# Substitutions in a nanobody against a bacterial NUDIX hydrolase

Target, a bacterial NUDIX hydrolase: MTNEILHNEKYLQLKAYVRENGTKWVYAHRPNAKDIAVIVPVVKKEDGEYVLFLITKRPPIFSENRAKYCLELPAGLVGDVNKDEDILEAIKRELAEESGYIADKIKICSKKVSSSAGMTSETSTIALACIDGLKEHKEPTDNDGGVICQRKLVKKEDVFEFIKDFELQGNAIGAQTLSGLFYYFFGK

Starting nanobody (numbered sequentially, not by an antibody scheme): EVQLVESGGGLVQPGGSLRLSCAASGFTFKFYEMSWVRQAPGKGLEWVSYIESYKDTTNYADSVKGRFTISRDNSKNTLYLQMNSLRAEDTASYYCAREAYYDTGADVWGQGTLVTVSS

Predicted structure:
Amino acid sequence: MTNEILHNEKYLQLKAYVRENGTKWVYAHRPNAKDIAVIVPVVKKEDGEYVLFLITKRPPIFSENRAKYCLELPAGLVGDVNKDEDILEAIKRELAEESGYIADKIKICSKKVSSSAGMTSETSTIALACIDGLKEHKEPTDNDGGVICQRKLVKKEDVFEFIKDFELQGNAIGAQTLSGLFYYFFGK
Amino acid sequence: EVQLVESGGGLVQPGGSLRLSCAASGFTFKFYEMSWVRQAPGKGLEWVSYIESYKDTTNYADSVKGRFTISRDNSKNTLYLQMNSLRAEDTASYYCAREAYYDTGADVWGQGTLVTVSS
């Protein structure tokens, strides 16, 4: 098997997996990062648990699908954690930068969750972050270049209703948001 | 249909108190940030106060900080404004407003309730 680069941009490649019969599977590839961490921030308060979501603007999603906003979880690119950095430290850093929350505990739920296997080689690590909402936390330092419009806490029992309300307004839900919520509600 | 209906306005003397209510219907109230906005006679709109969906954060205009308290009861779909130590300059029509998810703009407004602070 061989992989050809069809077009090369600084942060994204268009590649083809070339089959033995010469037919090609064309896909998008990130050349500089081996994984993405998607973080489910679970904020514990006196009246229960809350999930932190990001409300974002994604120009391609708007231009092609007319969804003005997307519902996402905090996420970031992690390098080769075996070389430079423990994955848990990378997850804590990304969470703190995008949300200001400092997690007490990180649980890795799954390491190879594909996003859109027909079009991209991307997989993500899904992690739960346990956060004590009664502790002092910091302000976020990263709005991802204006992509993050709002940070929204939603009570655990309201999450599904919130997602439906958000969709009824014509907005999109990130696939990895749903993947993360699966592990929060049903994982062990 | 989405509606916001204010009540509780009236005539009050300086130093007095009033509690405004805003009844919400036609949408899932608990998911929306809410504001109070006022308009004094012959003046423009002035933002008064803001409250997050689950009461985590409240914020106030400097002109009312320490005197007004915004609150909400998500089980009753009702927004409140407790106004204490009222002054003549608080005389205005008070509007309940639903904030859009992402920005500074309100997308639904009530019809307002008049507060007159006068001797």

All structures and changes in binding were computed, and none was checked experimentally.

## Step 1: lysine 30 to glycine, tyrosine 54 to tryptophan

The predicted effect was strongly negative, and no reliable complex emerged. In the parent, CDR1 Lys30 formed salt bridges with target Asp158 and Glu161, while CDR2 Tyr54 lay against target Tyr50 and Leu153 to Lys155 and hydrogen-bonded to Asp158. Losing either the charge or the hydroxyl could have been responsible.

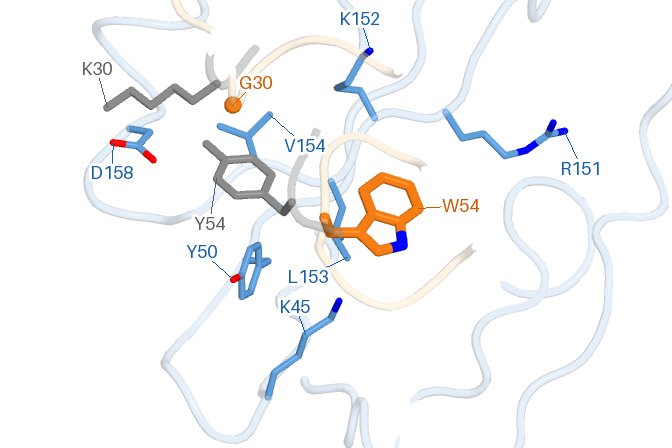
Gly30 and Trp54 near target Tyr50, Leu153 and Asp158, with old side chains gray, new ones orange and target residues blue. The close-ups each come from a single predicted structure, whose polar contacts are dashed; some don't hold up in repeat predictions, and the text doesn't count them.

## Step 2: phenylalanine 31 to tyrosine

This substitution had a strongly negative predicted effect. Phe31 had rested against target Asp158, Glu161, Phe162 and Asp165, its backbone hydrogen-bonded to Lys152. Tyr31 left the binding mode uncertain, suggesting that the site could not accommodate an added hydroxyl.

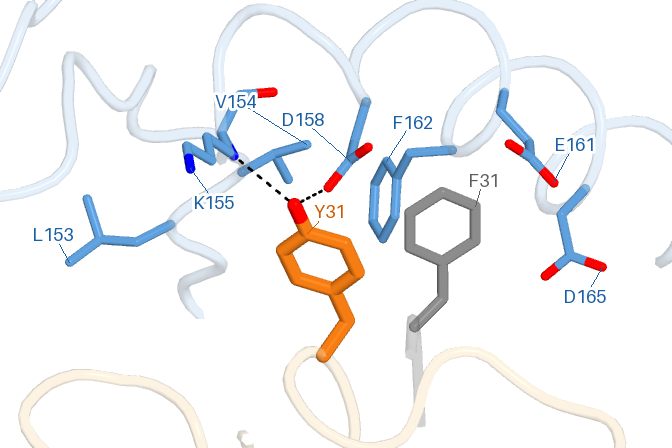
Phenylalanine 31 to tyrosine, with target Asp158, Glu161, Phe162 and Asp165.

## Step 3: lysine 55 to glycine, tyrosine 101 to leucine

The predicted effect was positive, and this variant became the parent. Position 55 made no persistent contact before or after. In CDR3, Tyr101 had touched target Ile55 and Phe166 and hydrogen-bonded to Gln169; Leu101 instead met Ile55, Lys152 and Phe162.

Binder Tyr102 left target Cys149 and took over the Phe166 and Gln169 contacts. Binder Tyr54 gained a hydrogen bond to the target Lys155 backbone, while binder Glu33 lost one to target Gln150. The rearrangement may have improved the fit, but neither substitution was tested alone.

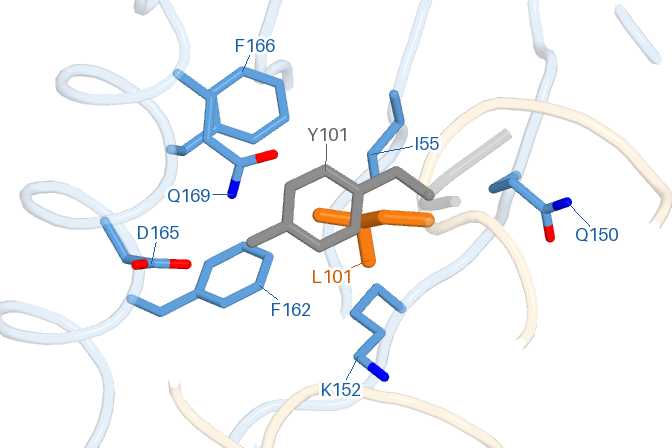
Tyrosine 101 to leucine, with target Ile55, Lys152, Phe162, Phe166 and Gln169.

## Step 4: threonine 28 to isoleucine

Isoleucine was predicted to be neutral and was not kept. It exchanged the threonine's hydrogen bond to target Asp165 for packing against Glu161 and Asp165, apparently an even trade.

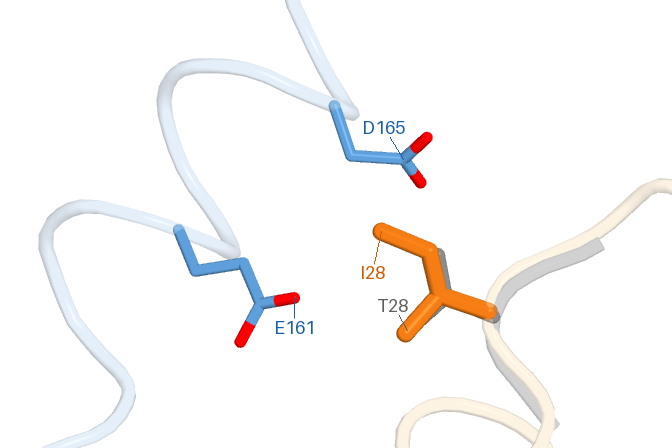
Threonine 28 to isoleucine, beside target Glu161 and Asp165.

## Step 5: tyrosine 54 to aspartate, aspartate 56 to arginine

Together these had a strongly negative predicted effect, with no dependable placement of the nanobody. Aspartate removed the Tyr54 ring and could have repelled target Asp158. Arginine put a positive charge where Asp56 had formed a salt bridge with target Lys45.

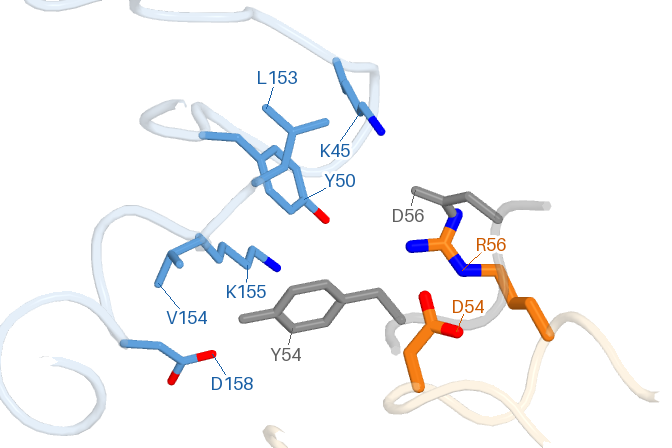
Asp54 and Arg56, with target Lys45, Tyr50 and Asp158.

## Step 6: tyrosine 54 to valine

For valine, the predicted effect was strongly negative, and the complex could not be modelled reliably. Short and nonpolar, it probably could not replace the ring's packing on target Tyr50 and Lys155 or the hydrogen bonds to Asp158 and the Lys155 backbone.

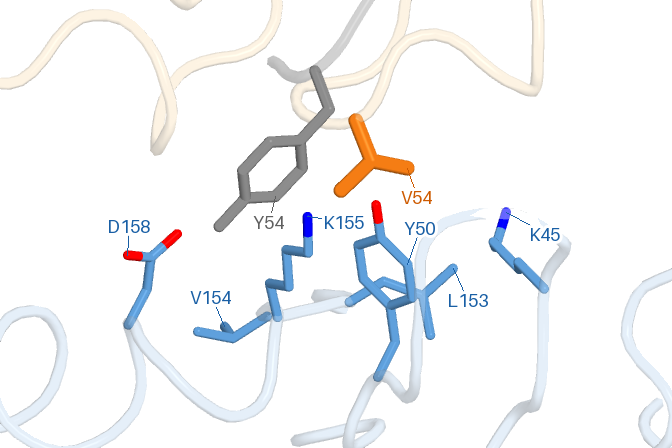
Tyrosine 54 to valine, with target Tyr50, Lys155 and Asp158.

## Step 7: phenylalanine 31 to threonine, glutamate 33 to glutamine

A strongly negative effect was predicted, without a well-defined complex. Threonine removed the ring beside target Phe162, and glutamine removed the charge that had paired with target Lys152. Their contributions could not be separated.

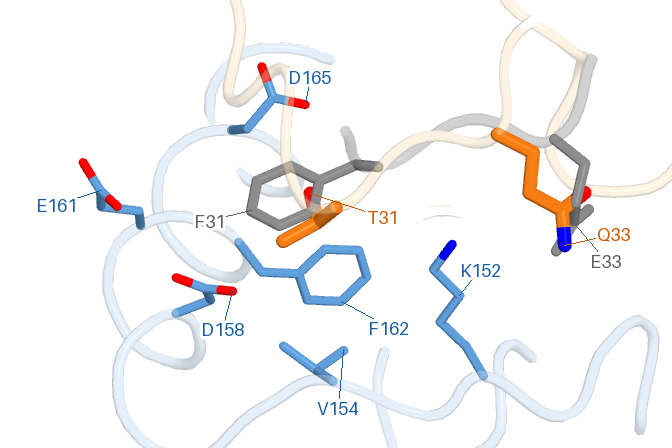
Thr31 and Gln33, with target Lys152, Glu161 and Phe162.

## Step 8: lysine 30 to arginine, tyrosine 32 to phenylalanine

The predicted effect was negative. Arg30 preserved the salt bridges to target Asp158 and Glu161, but Phe32 lacked the hydroxyl that had bonded to target Gln169. Binder Tyr102 also lost its Gln169 hydrogen bond and its packing on target Asn171. Disruption around Gln169 seemed the likelier cause.

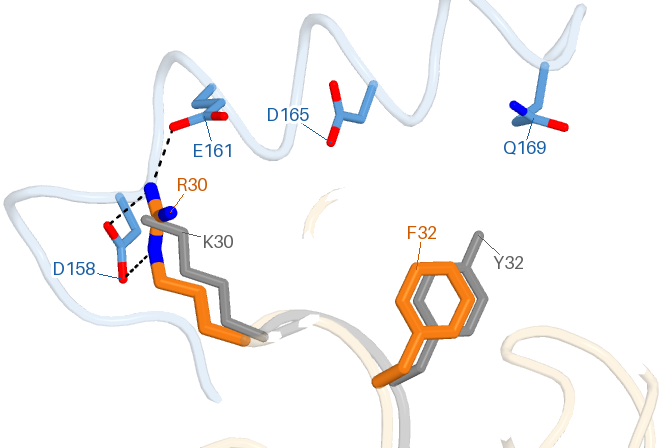
Arg30 and Phe32, with target Asp158, Glu161 and Gln169.

## Step 9: alanine 100 to serine

Serine had a positive predicted effect and was carried forward. Ala100 had no lasting target contact, Ser100 only grazed target Gln150, and binder Tyr102 stopped packing on target Asn171. These contacts did not explain the gain.

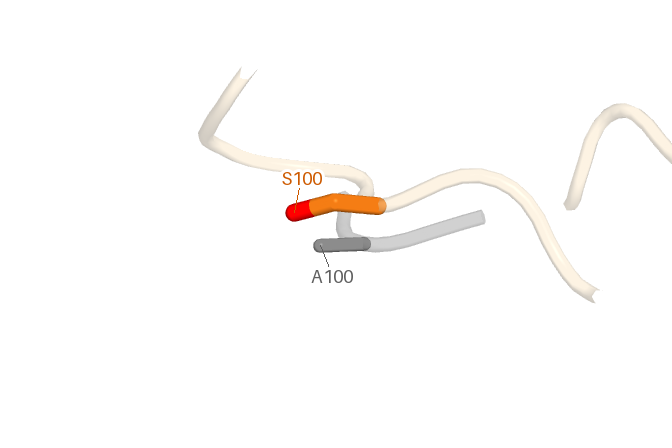
Alanine 100 to serine, with no target residue close enough to be drawn.

## Step 10: phenylalanine 31 to alanine, serine 53 to glutamine

This pair's predicted effect was strongly negative, and the binding mode became uncertain. Alanine stripped away the ring that had met target Asp158, Glu161, Phe162 and Asp165. Glutamine may also have been too long to reproduce the hydrogen bond from Ser53 to target Lys152.

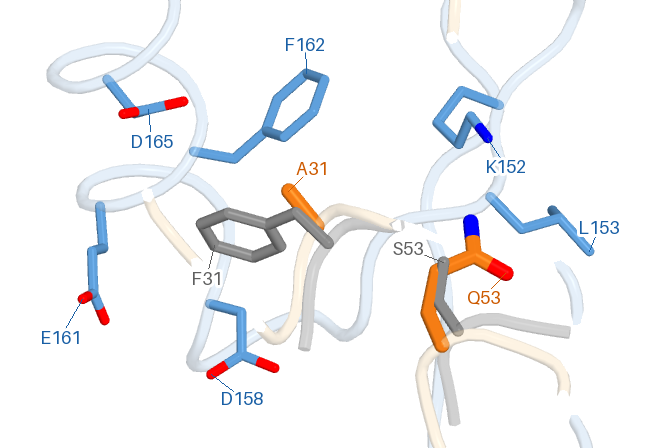
Ala31 and Gln53, with target Lys152, Asp158 and Phe162.

## Step 11: threonine 104 to serine

No appreciable effect was predicted, so the parent stood. Both residues merely brushed target Gln150, suggesting that the methyl group mattered little. Binder Leu101 gained contact with target Phe166 without evident benefit.

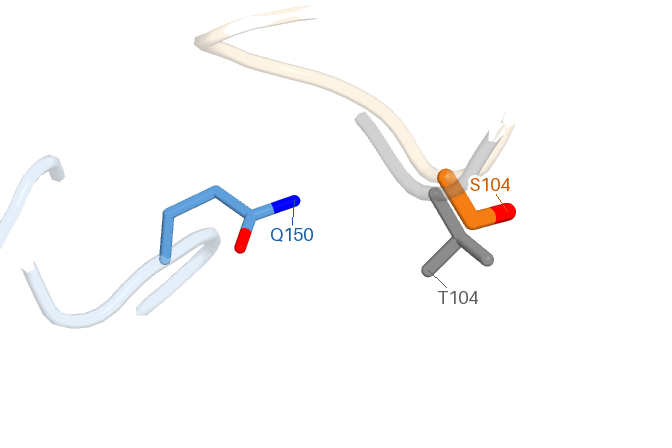
Threonine 104 to serine, beside target Gln150.

## Step 12: threonine 28 to isoleucine, aspartate 56 to methionine

The predicted effect was positive, and both substitutions were retained. Ile28 again packed on target Glu161 and Asp165, while binder Phe31 lost contact with Asp165. Asp56 had paired with target Lys45 and hydrogen-bonded to Tyr50, but also sat near the like-charged Asp47. Met56 touched all three only lightly. Because Ile28 alone had been neutral in an earlier parent, the gain probably came from methionine, perhaps through relief of that repulsion.

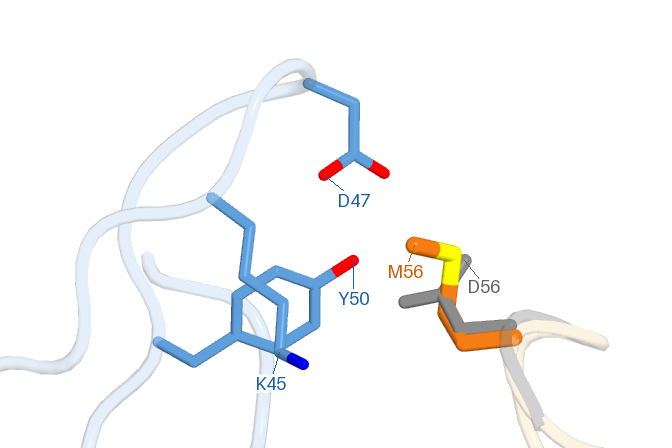
Aspartate 56 to methionine, with target Lys45, Asp47 and Tyr50.

## Step 13: tyrosine 102 to isoleucine, aspartate 103 to phenylalanine

Here the predicted effect was strongly negative. Ile102 kept the tyrosine's packing on target Ile55 and Tyr69 but lost Phe166 and the hydrogen bonds to Gln169 and Asn171. Phe103 met target Tyr69, and the backbone hydrogen bond to Gln150 passed from position 103 to 102. Binder Leu101 also lost target Ile55 and Lys152. Removing the tyrosine plausibly contributed to the decline.

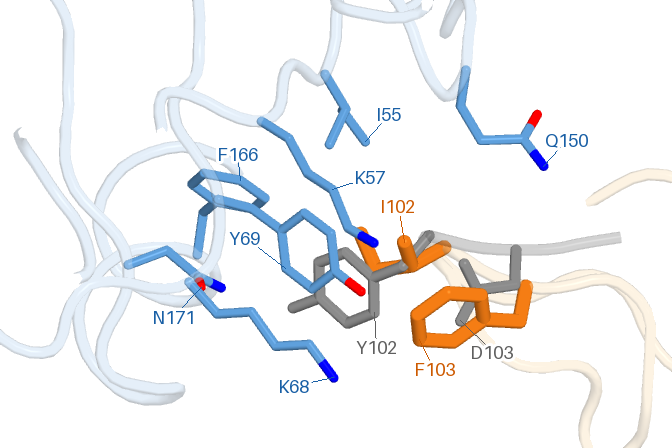
Ile102 and Phe103, with target Ile55, Tyr69, Gln150, Phe166 and Asn171.

## Step 14: lysine 30 to tyrosine, threonine 104 to glutamine

These substitutions gave a strongly negative predicted effect and no trustworthy complex. Tyrosine could not form the lysine's salt bridges with target Asp158 and Glu161. Thr104 had only skimmed target Gln150, making the lost charge the likelier cause, although glutamine's extra bulk was not excluded.

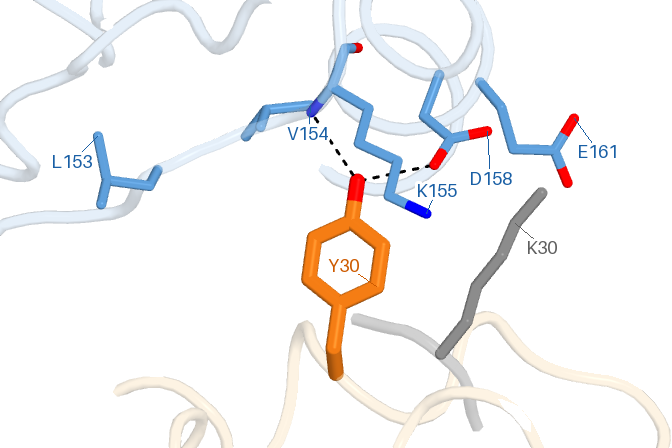
Lysine 30 to tyrosine, with target Asp158 and Glu161.

## Step 15: glutamate 33 to aspartate, aspartate 103 to glycine

The effect was predicted to be positive, yielding a new parent. The shorter Asp33 maintained the salt bridge to target Lys152. Gly103 gave up a backbone hydrogen bond to target Gln150 and made only slight contact with it and Cys149. Binder Met56 gained packing on target Leu153, while binder Leu101 lost target Ile55 and Lys152. The contacts offered no clear explanation, and neither substitution could be credited individually.

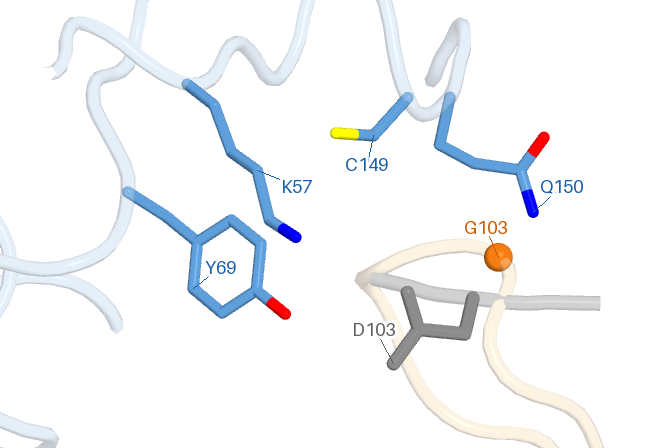
Aspartate 103 to glycine, with target Tyr69, Cys149 and Gln150.

## Step 16: methionine 56 to tryptophan, tyrosine 102 to leucine

The predicted effect was strongly negative. Trp56 still packed on target Lys45 and Tyr50, exchanged Leu153 for Asp47 and added a hydrogen bond to Tyr50. Leu102 retained only target Tyr69, losing Ile55, Phe166 and the hydrogen bonds to Gln169 and Asn171. As in step 13, this suggested a need for both ring and hydroxyl at 102.

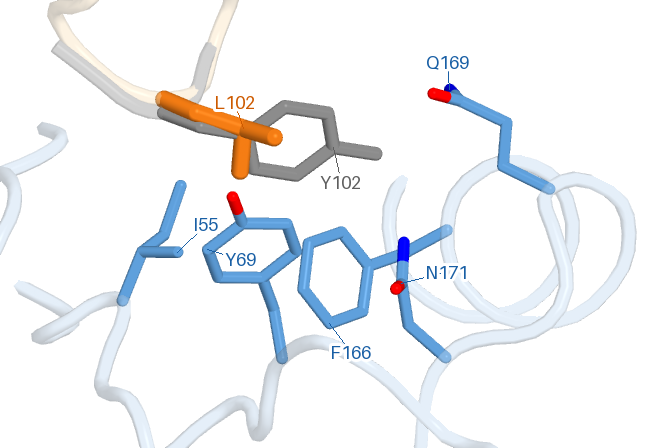
Tyrosine 102 to leucine, with target Ile55, Tyr69, Phe166, Gln169 and Asn171.

## The best design and the target's preferences

The best design came from step 15 and carried Ile28, Asp33, Gly55, Met56, Ser100, Leu101 and Gly103. Its predicted binding was far better than that of the starting nanobody, and its interface was modelled with confidence.

Final sequence: EVQLVESGGGLVQPGGSLRLSCAASGFIFKFYDMSWVRQAPGKGLEWVSYIESYGMTTNYADSVKGRFTISRDNSKNTLYLQMNSLRAEDTASYYCARESLYGTGADVWGQGTLVTVSS

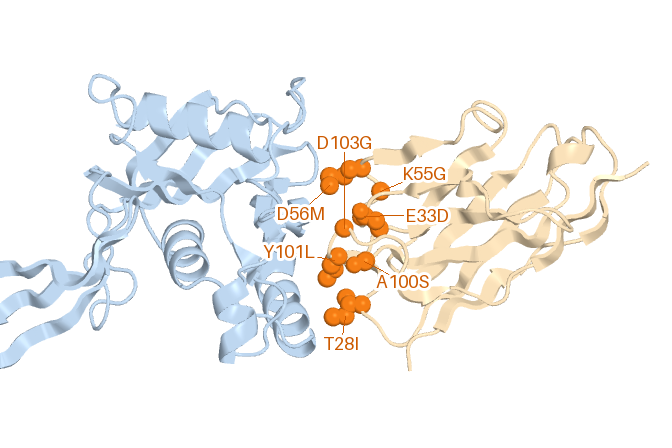
The final complex, with the target pale blue, the binder pale orange and side chains differing from the start as orange spheres.

The predictions favored three aromatic anchors on the binder: Phe31 against the target helix bearing Asp158, Glu161 and Phe162; Tyr54 against target Tyr50 and Lys155, bonded to Asp158; and Tyr102 across target Ile55, Tyr69 and Phe166, bonded to Gln169 and Asn171. Around these, they favored a positive charge at 30 for target Asp158 and Glu161, a hydroxyl at 32 for target Gln169, and an acid at 33 with serine at 53 for target Lys152. Uncharged methionine suited position 56, beside target Lys45, Asp47 and Tyr50, and the preferred CDR3 had leucine at 101 against target Phe162, with small residues at 100 and 103.

Positions 28 and 104 tolerated some variation. The substitutions to avoid were those that replaced an anchor, even by a similar ring, or removed the charge at 30 or 33, although much of that evidence came from paired changes.